# Reading a minibinder's interface with ribonuclease VapC

The binder covered a surface of ribonuclease VapC, from the Terrabacteria group, formed by helices and their neighboring loops. This surface mixed hydrophobic side chains with polar groups and exposed backbone. The starting design was a 64-residue minibinder with four helices.

Target sequence: MRVLFDSSVIVAALVVSHPSHAACALQLNQALQQDIQGVISTHSLAEIYSVITRLPLQIPIRPQLAQQQLAVNLQHFEFVPLLVEDYQAAIAQMVSLNLPGGGIFDALIAQAAIKANVDKLLTLNPKHFNRLGEVIARLVQVPHFSKSL

Starting binder sequence: MEYRELAALIKRDPEVRREFIATVRRLAAAAGIGPVSEAEAIQLSEVNAGYIREFREVLRRRRQ

Predicted starting complex, target first:
């Protein structure tokens, strides 16, 4: 099974204090153990780095520590490059939906999911992807604990 | 022990905290990362699930 992780899921999995940490970490651990094929867009890689190094902490996460976190936790991931035609397709979709603003980045992640032929798109922001159309909406899942806490 | 529970234990128990700091420093040094202060290491218990995961394994290997 091929599972695309958006940035929200990876960040939550890395940050122990995050409210969704347990559910997201369970999914990331399945990719680490290669029980699933983790997939991530190259855009999400940069976004995770930016988010982690900007966490509002007393001591900001050093760039080298963020690099290590990405390398260790994504070591078995397939990376999906985004080319100019992927950007153009994402923009055309946003125009067709009449959606301005930052949703363009979600559309890029959705393009990566289509391009990589994934079975699932894991996100903590399902509304951001559901509005992009039925093809994407059918892929969307929110990480959850199947076992009671 | 869940990651969040272990992070809380690191904050309140001086012996566990010292062991965690040592684990962070060893793993960071092995990765070529410069010296990690005690304050930085303690903070990493909240924001670096990888270090918590490794520390939990260290504690499991030391079982009675």
């Amino acid at each position: 099974m091929r599972v695309l992780f958006d940035s929200s899921v990876i960040v939550a999995a890395l940050v122990v204090s995050h409210p969704s940490h347990a559910a997201c970490a369970l999914q990331l651990n399945q990719a680490l153990q290669q029980d699933i094929q983790g997939v991530i867009s190259t855009h999400s890689l940069a976004e995770i780095y930016s988010v982690i190094t900007r966490l509002p902490l007393q001591i900001p996460i050093r760039p080298q520590l963020a690099q290590q976190q990405l390398a260790v936790n994504l070591q078995h991931f397939e990376f999906v490059p985004l080319l100019v035609e992927d950007y153009q397709a994402a923009i055309a979709q946003m125009v067709s939906l009449n959606l301005p603003g930052g949703g363009i980045f979600d559309a890029l992640i959705a393009q990566a999911a289509i391009k990589a032929n994934v079975d699932k798109l894991l996100t903590l922001n399902p509304k951001h992807f559901n509005r992009l159309g039925e093809v994407i909406a059918r892929l969307v899942q929110v990480p959850h604990f199947s076992k009671s806490l | 022990m869940e990651y969040r529970e272990l992070a809380a234990l690191i904050k309140r128990d001086p012996e566990v905290r010292r062991e965690f700091i040592a684990t962070v420093r060893r793993l960071a040094a092995a990765a070529g990362i410069g010296p990690v202060s005690e304050a930085e290491a303690i903070q990493l218990s909240e924001v670096n699930a990888g270090y918590i995961r490794e520390f939990r394994e260290v504690l499991r290997r030391r079982r009675q």

All structures and binding outcomes here were computed, and experiments might show something different. Each trial made one or more replacements in the binder and was compared with the baseline, the best design up to that point.

## Helix 3 and the target's L57–I59 loop

Trial 1 combined Q43H and Y51G, and the predicted effect on binding was strongly unfavorable. The binder's Q43 had rested against the target's L57 and I59 while hydrogen-bonding to the backbone of Q58 and I59. Its Y51 had lain against the target's L65 and Q68, hydrogen-bonding to the latter. The variant could not be placed reliably on the target, and neither replacement could be blamed separately.

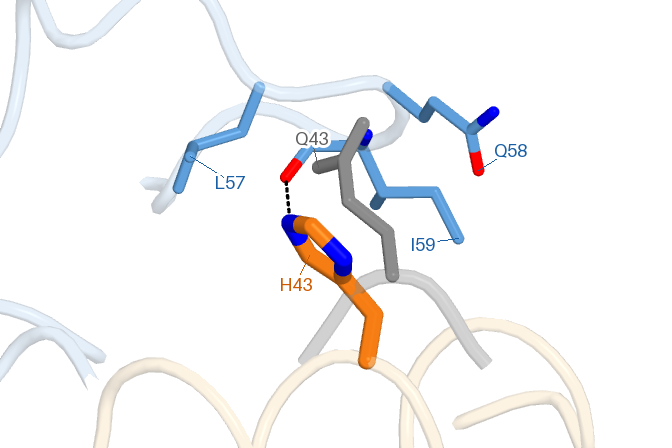
Q43H beside the target's L57, Q58 and I59, with the old side chain in gray, the new one in orange and target residues in blue. These views use one predicted model apiece and draw its polar contacts as dashes; only those that persist from model to model count as bonds in the text.

When Q43N was introduced alone in trial 2, the modelled complex was much weaker, again with no dependable placement. Asparagine keeps glutamine's amide but is one methylene shorter, so the amide probably needed the extra reach to meet the target's loop backbone.

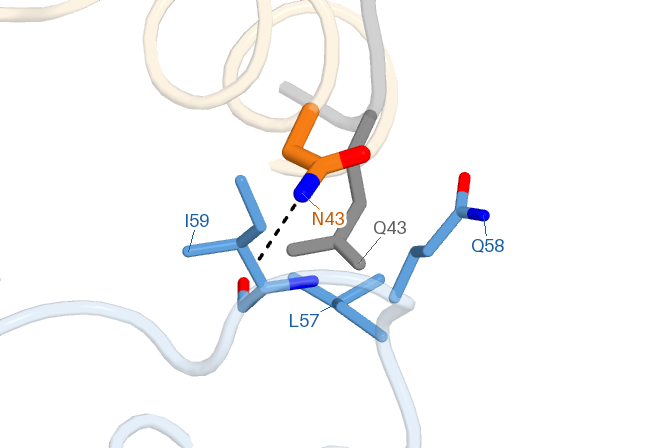
Q43N with the target's L57, Q58 and I59.

## The flanking helices and the central loop

Trial 3 paired R4Q with G50Y, and the computed verdict was an improved binder. In helix 1, R4 had hydrogen-bonded to the backbone of the target's H18, whereas Q4 bonded to the backbone of the target's V16 and nestled against V16 and H21. In helix 4, G50 had made no lasting contact, while Y50 covered the target's Q68 and V72. Either gain in packing could have helped, although the binder's A31 and Y51 lost packing against Q68. This variant became the baseline.

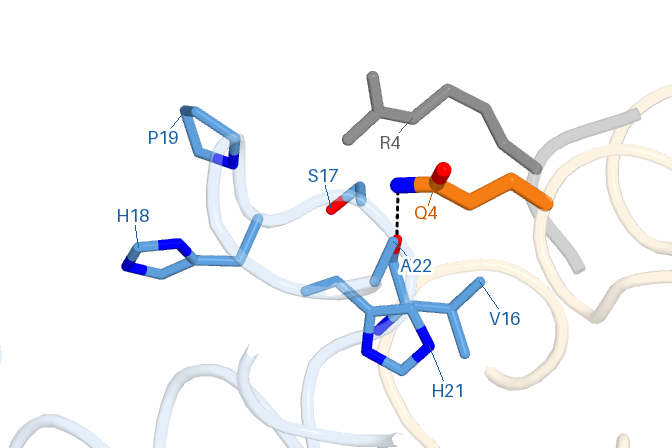
R4Q near the target's V16, H18 and H21.

In trial 4, P35G, Q43R and Y50F made for a much worse predicted binder. No trustworthy arrangement emerged to show what became of the binder's P35 backbone bond to the target's R62, or of the contacts made by its Q43 and Y50. Losing the glutamine was a plausible cause, given trial 2, but glycine could also have loosened the binder's loop.

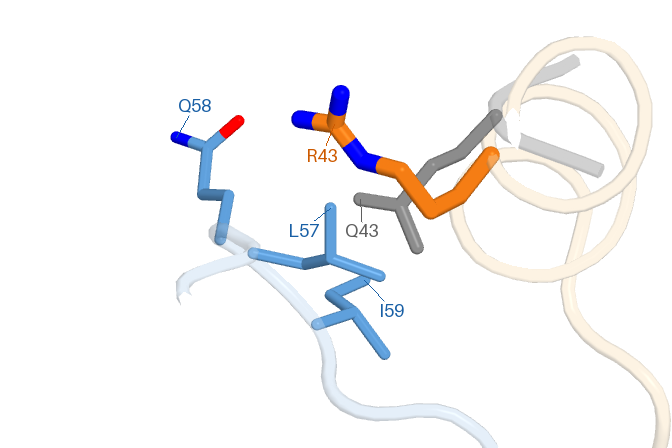
Q43R alongside the target's L57, Q58 and I59.

Trial 5's A31L, G34W and E46R were expected to weaken binding greatly. In the binder's helix 2, L31 turned a glancing contact with the target's Q68 into packing and added a backbone bond to Q64. In helix 3, R46 kept the backbone bonds to the target's V16 and S17. However, W34 lost the loop glycine's bond to the target's R62, and the binder's Q43 lost its bond to Q58. Glycine allows backbone angles that other residues resist, so tryptophan may have distorted the loop.

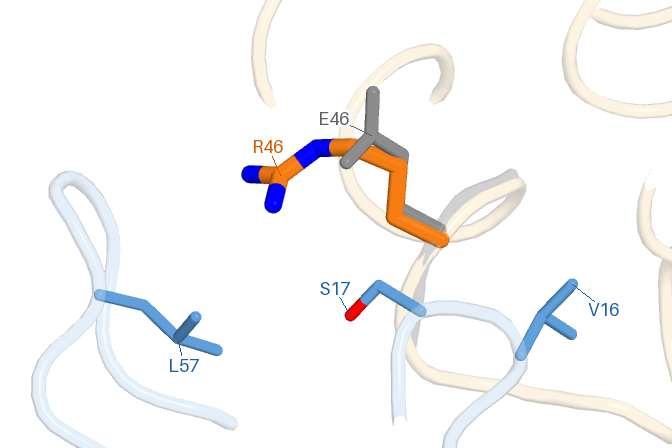
E46R near the target's V16, S17 and L57.

Trial 6 placed I33Y, G34N and V36F in the binder's central loop, with a sharply unfavorable predicted effect on binding. I33 had fitted against the target's Q64, L65 and Q68, G34 had bonded to R62, and V36 had only grazed R62. The variant's position was too uncertain to read contacts from, though the added bulk may have crowded this stretch.

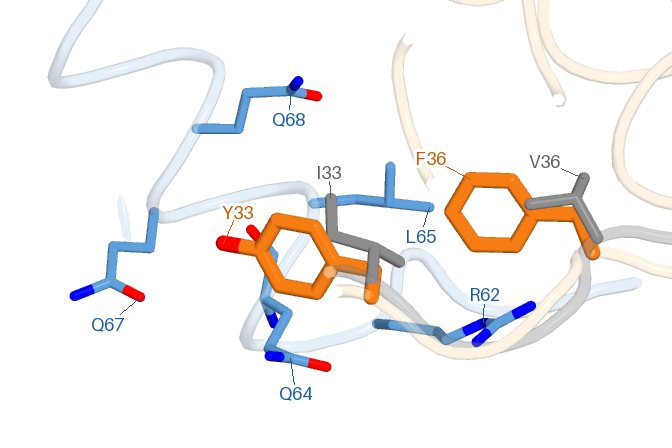
I33Y and V36F, laid onto the earlier design's pose, near the target's R62, Q64, L65 and Q68.

With G34N, A49Q and R53K introduced in trial 7, the computed complex was far weaker. The binder's N34 lost the bond to the target's R62. In helix 4, Q49 kept alanine's packing and backbone bond with the target's L14 and also reached A13, but K53 lost arginine's hydrogen bond to the target's N73. The missing polar contacts may have outweighed the extra packing.

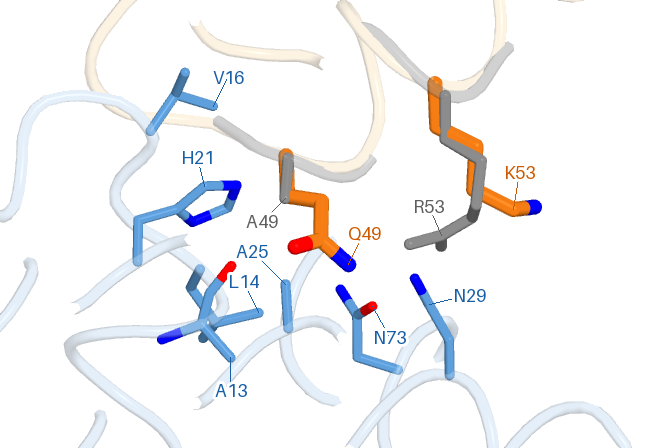
A49Q and R53K among the target's A13, L14, H21 and N73.

For Y3W, A31Y and E40Q in trial 8, the predicted verdict was a severely impaired binder. The binder's Y3 had leaned on the target's H21, and its A31 had just brushed Q68. Its E40, in helix 3, had touched the target's I59 and formed a salt bridge with R62, which neutral glutamine cannot do. With no credible model of the complex, the cause stayed unresolved.

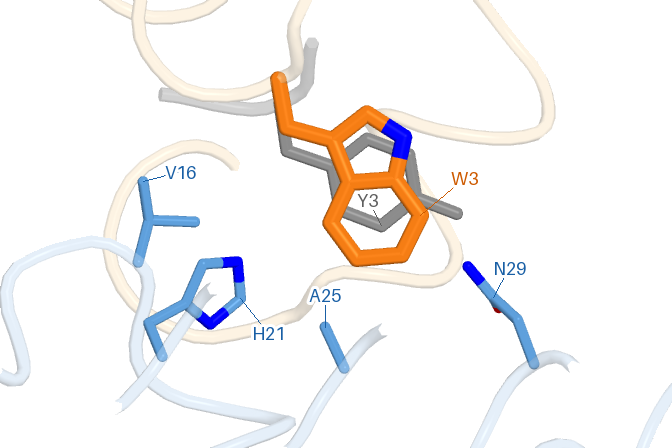
Y3W near the target's V16, H21, A25 and N29.

Trial 9's P35V and I52L made for a worse binder in the prediction. The binder's V35 retained the backbone bond to the target's R62, and its L52, in helix 4, still met the target's V16. The losses lay elsewhere: the binder's G34 bond to R62, an E46 bond to S17 and V47 packing against V15. Removing proline's rigidity may have shifted the fit, but the replaced residues' own contacts did not explain the result.

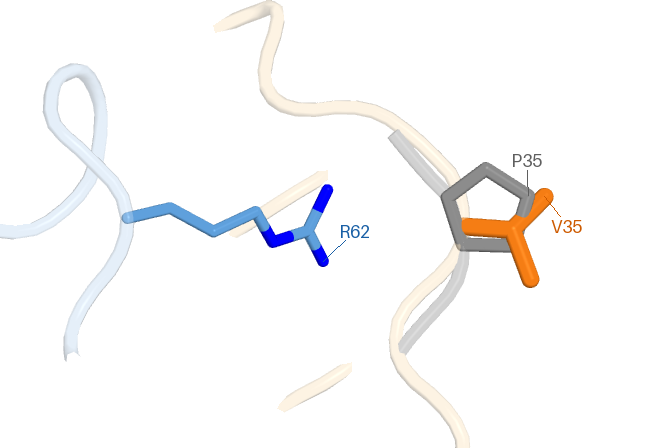
P35V beside the target's R62.

## Helix 4 between the target's L14 and N73

In trial 10, A49V alone was expected to strengthen binding greatly. The binder's A49 had touched only the target's L14. V49 kept that contact and the backbone bond while also reaching the target's A13, V16 and H21, and the binder's V47 regained a backbone bond to Q69. Valine's extra methyl groups apparently filled a largely hydrophobic recess that alanine had left partly empty. The new baseline included A49V.

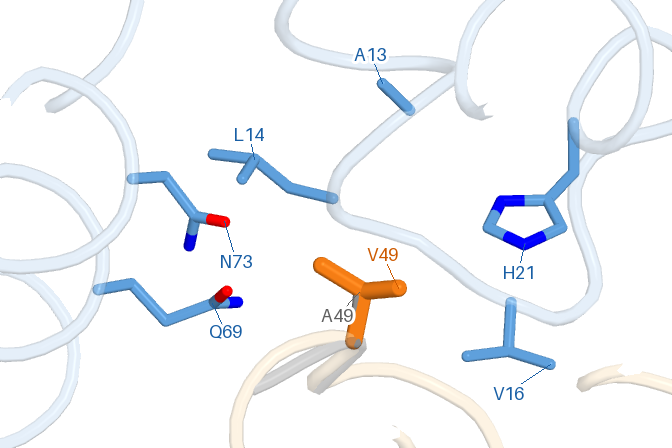
A49V among the target's A13, L14, V16 and H21.

Trial 11 made R53T alone, and its modelled effect on binding was very unfavorable. The binder's R53 had lain along the target's L32 and hydrogen-bonded to N73, whereas T53 held neither. The binder's Q4 also lost packing against H21, and its V49 against A13. Since lysine had missed N73 too, the site probably suited arginine's combination of length and a broad, hydrogen-bonding guanidinium group.

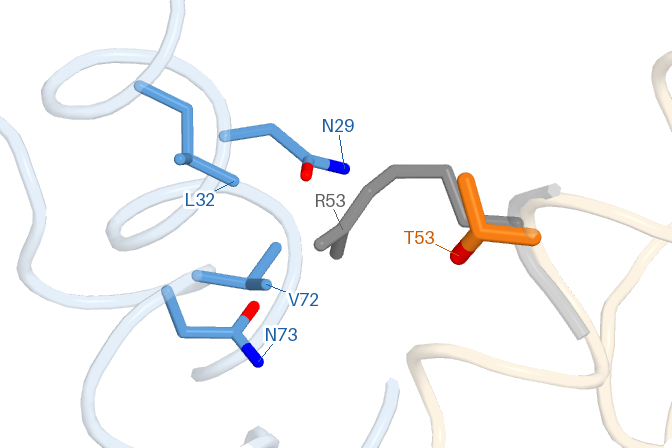
R53T near the target's N29, L32, V72 and N73.

## Polar contacts around the target's R62, S17 and H21

When trial 12 introduced L27F and E40Q, the predicted complex was much weaker. In the binder's helix 2, F27 only skimmed the target's Q68, as leucine had. Q40 still touched the target's I59 but lost the salt bridge to R62, and the binder's V47 lost its bond to Q69. The missing charge was the clearest suspect, although phenylalanine could have disturbed the binder's own packing.

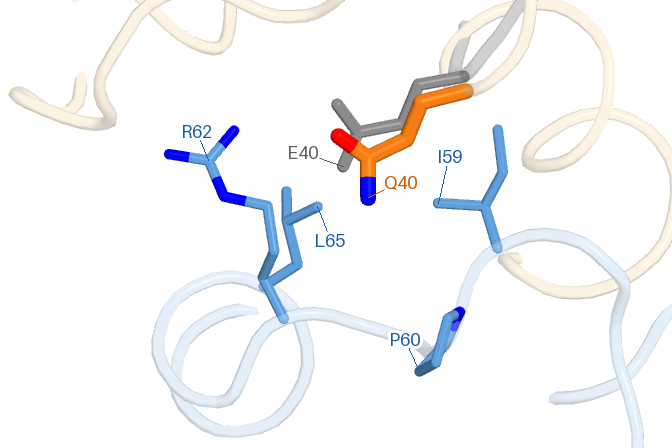
E40Q with the target's I59, P60, R62 and L65.

The computed verdict on E46D in trial 13 was a roughly equivalent binder, so the baseline kept glutamate. The binder's D46 preserved the bonds to the target's V16 and S17 and added packing against S17. Those bonds used the binder's backbone, which probably explained why a shorter acidic side chain was tolerated.

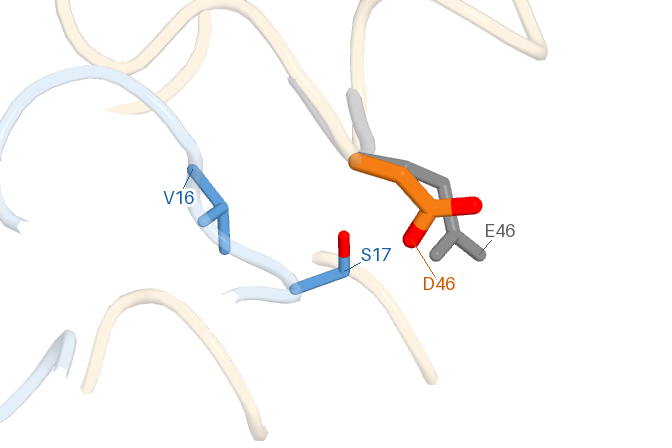
E46D beside the target's V16 and S17.

Trial 14's Y3W, Q4F and E46Y made for a far worse modelled binder. The binder's W3 settled against the target's A25 and N29, which tyrosine had only brushed. However, F4 traded glutamine's contacts with the target's V16 and H21 for A22, and Y46 kept the backbone bond to V16 but lost those to S17. The aromatic rings may have displaced the binder from this loop, so even backbone contacts seemed sensitive to side-chain choice.

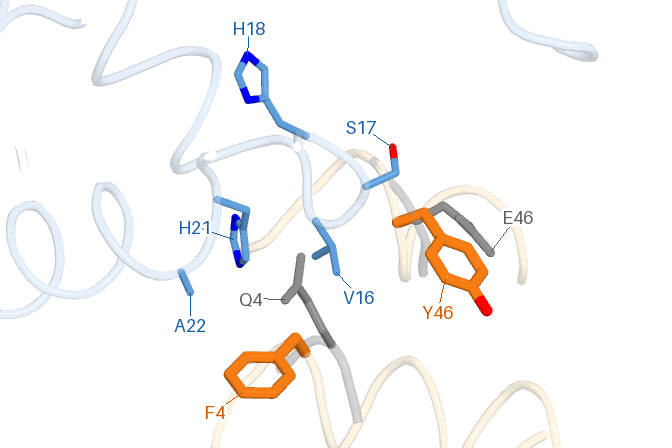
E46Y and Q4F near the target's V16, S17, H21 and A22.

In trial 15, the binder replacements Y3D, V16I and A31G were expected to strengthen binding. Y3 had made only faint contacts, whereas D3 sat against the target's H21 and hydrogen-bonded to it, a natural pairing of carboxylate and histidine. The binder's position 16 stayed clear of the target, G31 remained marginal at Q68, and Y51 regained packing against Q68. D3 offered the most direct explanation, though it was not tested alone. All three replacements entered the baseline.

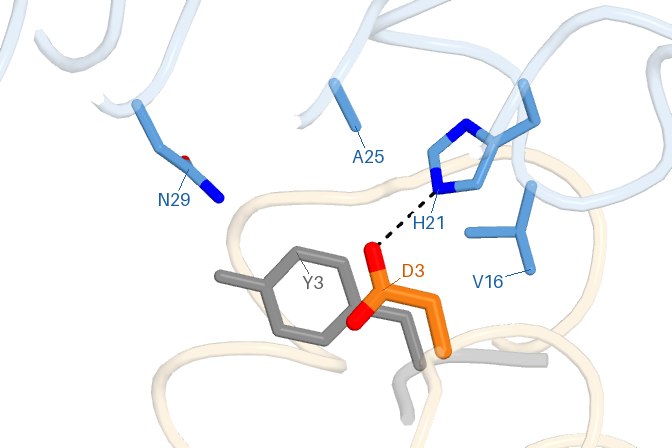
Y3D near the target's V16, H21, A25 and N29.

## The target's L57–Q68 stretch

Trial 16 combined E40R and Q43E, with a strongly unfavorable computed effect on binding. The complex could not be modelled with confidence. The binder's R40 would have put a positive charge where glutamate had paired with the target's R62. Its E43 would have lacked the amide hydrogens that glutamine could donate to the target's Q58 and I59 backbone.

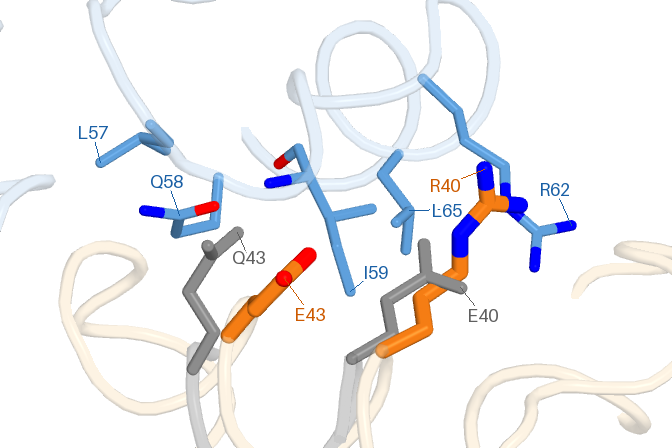
Q43E and E40R, laid onto the earlier design's pose, near the target's L57, Q58, I59 and R62.

With I33V and Q43L in trial 17, the predicted complex was far weaker. The binder's smaller V33 still met the target's Q64 and L65 but no longer reached Q68. L43 retained packing against the target's I59 while losing L57 and the hydrogen bonds to the loop backbone. A purely hydrophobic side chain apparently could not do glutamine's whole job, though I33V may have shared the blame.

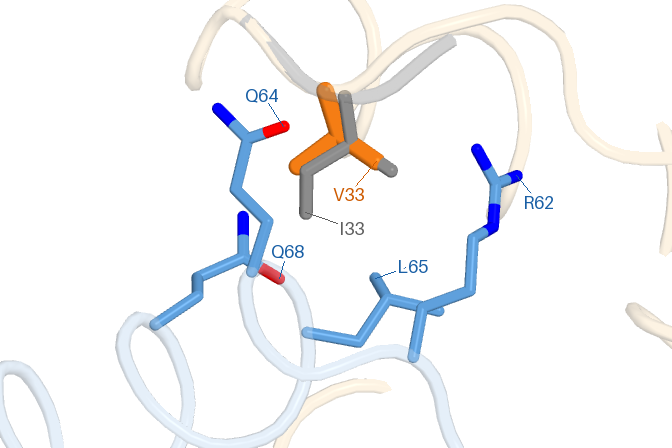
I33V beside the target's R62, Q64, L65 and Q68.

## What the target's surface favored

The best design came from trial 15. It carried Y3D, R4Q, V16I, A31G, A49V and G50Y, and was predicted to bind far better than the starting design.

Final binder sequence: MEDQELAALIKRDPEIRREFIATVRRLAAAGGIGPVSEAEAIQLSEVNVYYIREFREVLRRRRQ

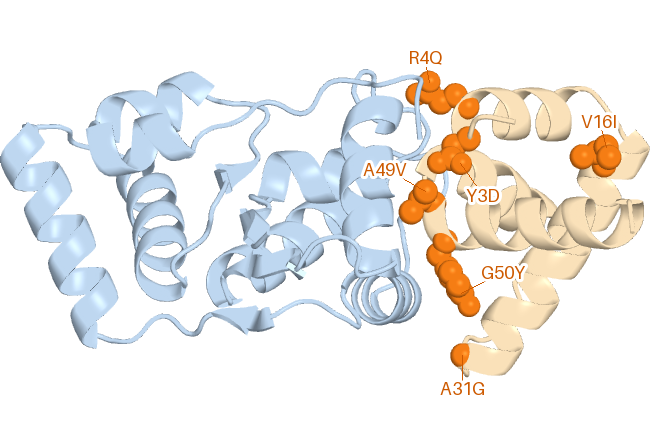
The whole final complex, with the target in pale blue, the binder in pale orange and side chains that differ from the start as orange spheres.

Single replacements gave the firmest lessons. The predictions favored glutamine at binder position 43 to reach the target's Q58–I59 backbone, a compact branched hydrophobe at 49 to fit among A13, L14, V16 and H21, and arginine at 53 to span L32 and N73. Either acidic residue served at binder position 46.

With less certainty, they favored the binder's D3 and Q4 near the target's H21, its E40 opposite R62, and its I33, Y50 and Y51 along the Q64–V72 helix. They also favored keeping the binder's G34 and P35, whose backbone met the target's R62.

The predictions argued against shortening the binder's Q43 or R53 and, more tentatively, against removing the negative charge at 40 or adding bulk to the central loop. Extra packing did not rescue variants that also lost hydrogen bonds to the target's R62, S17 or N73.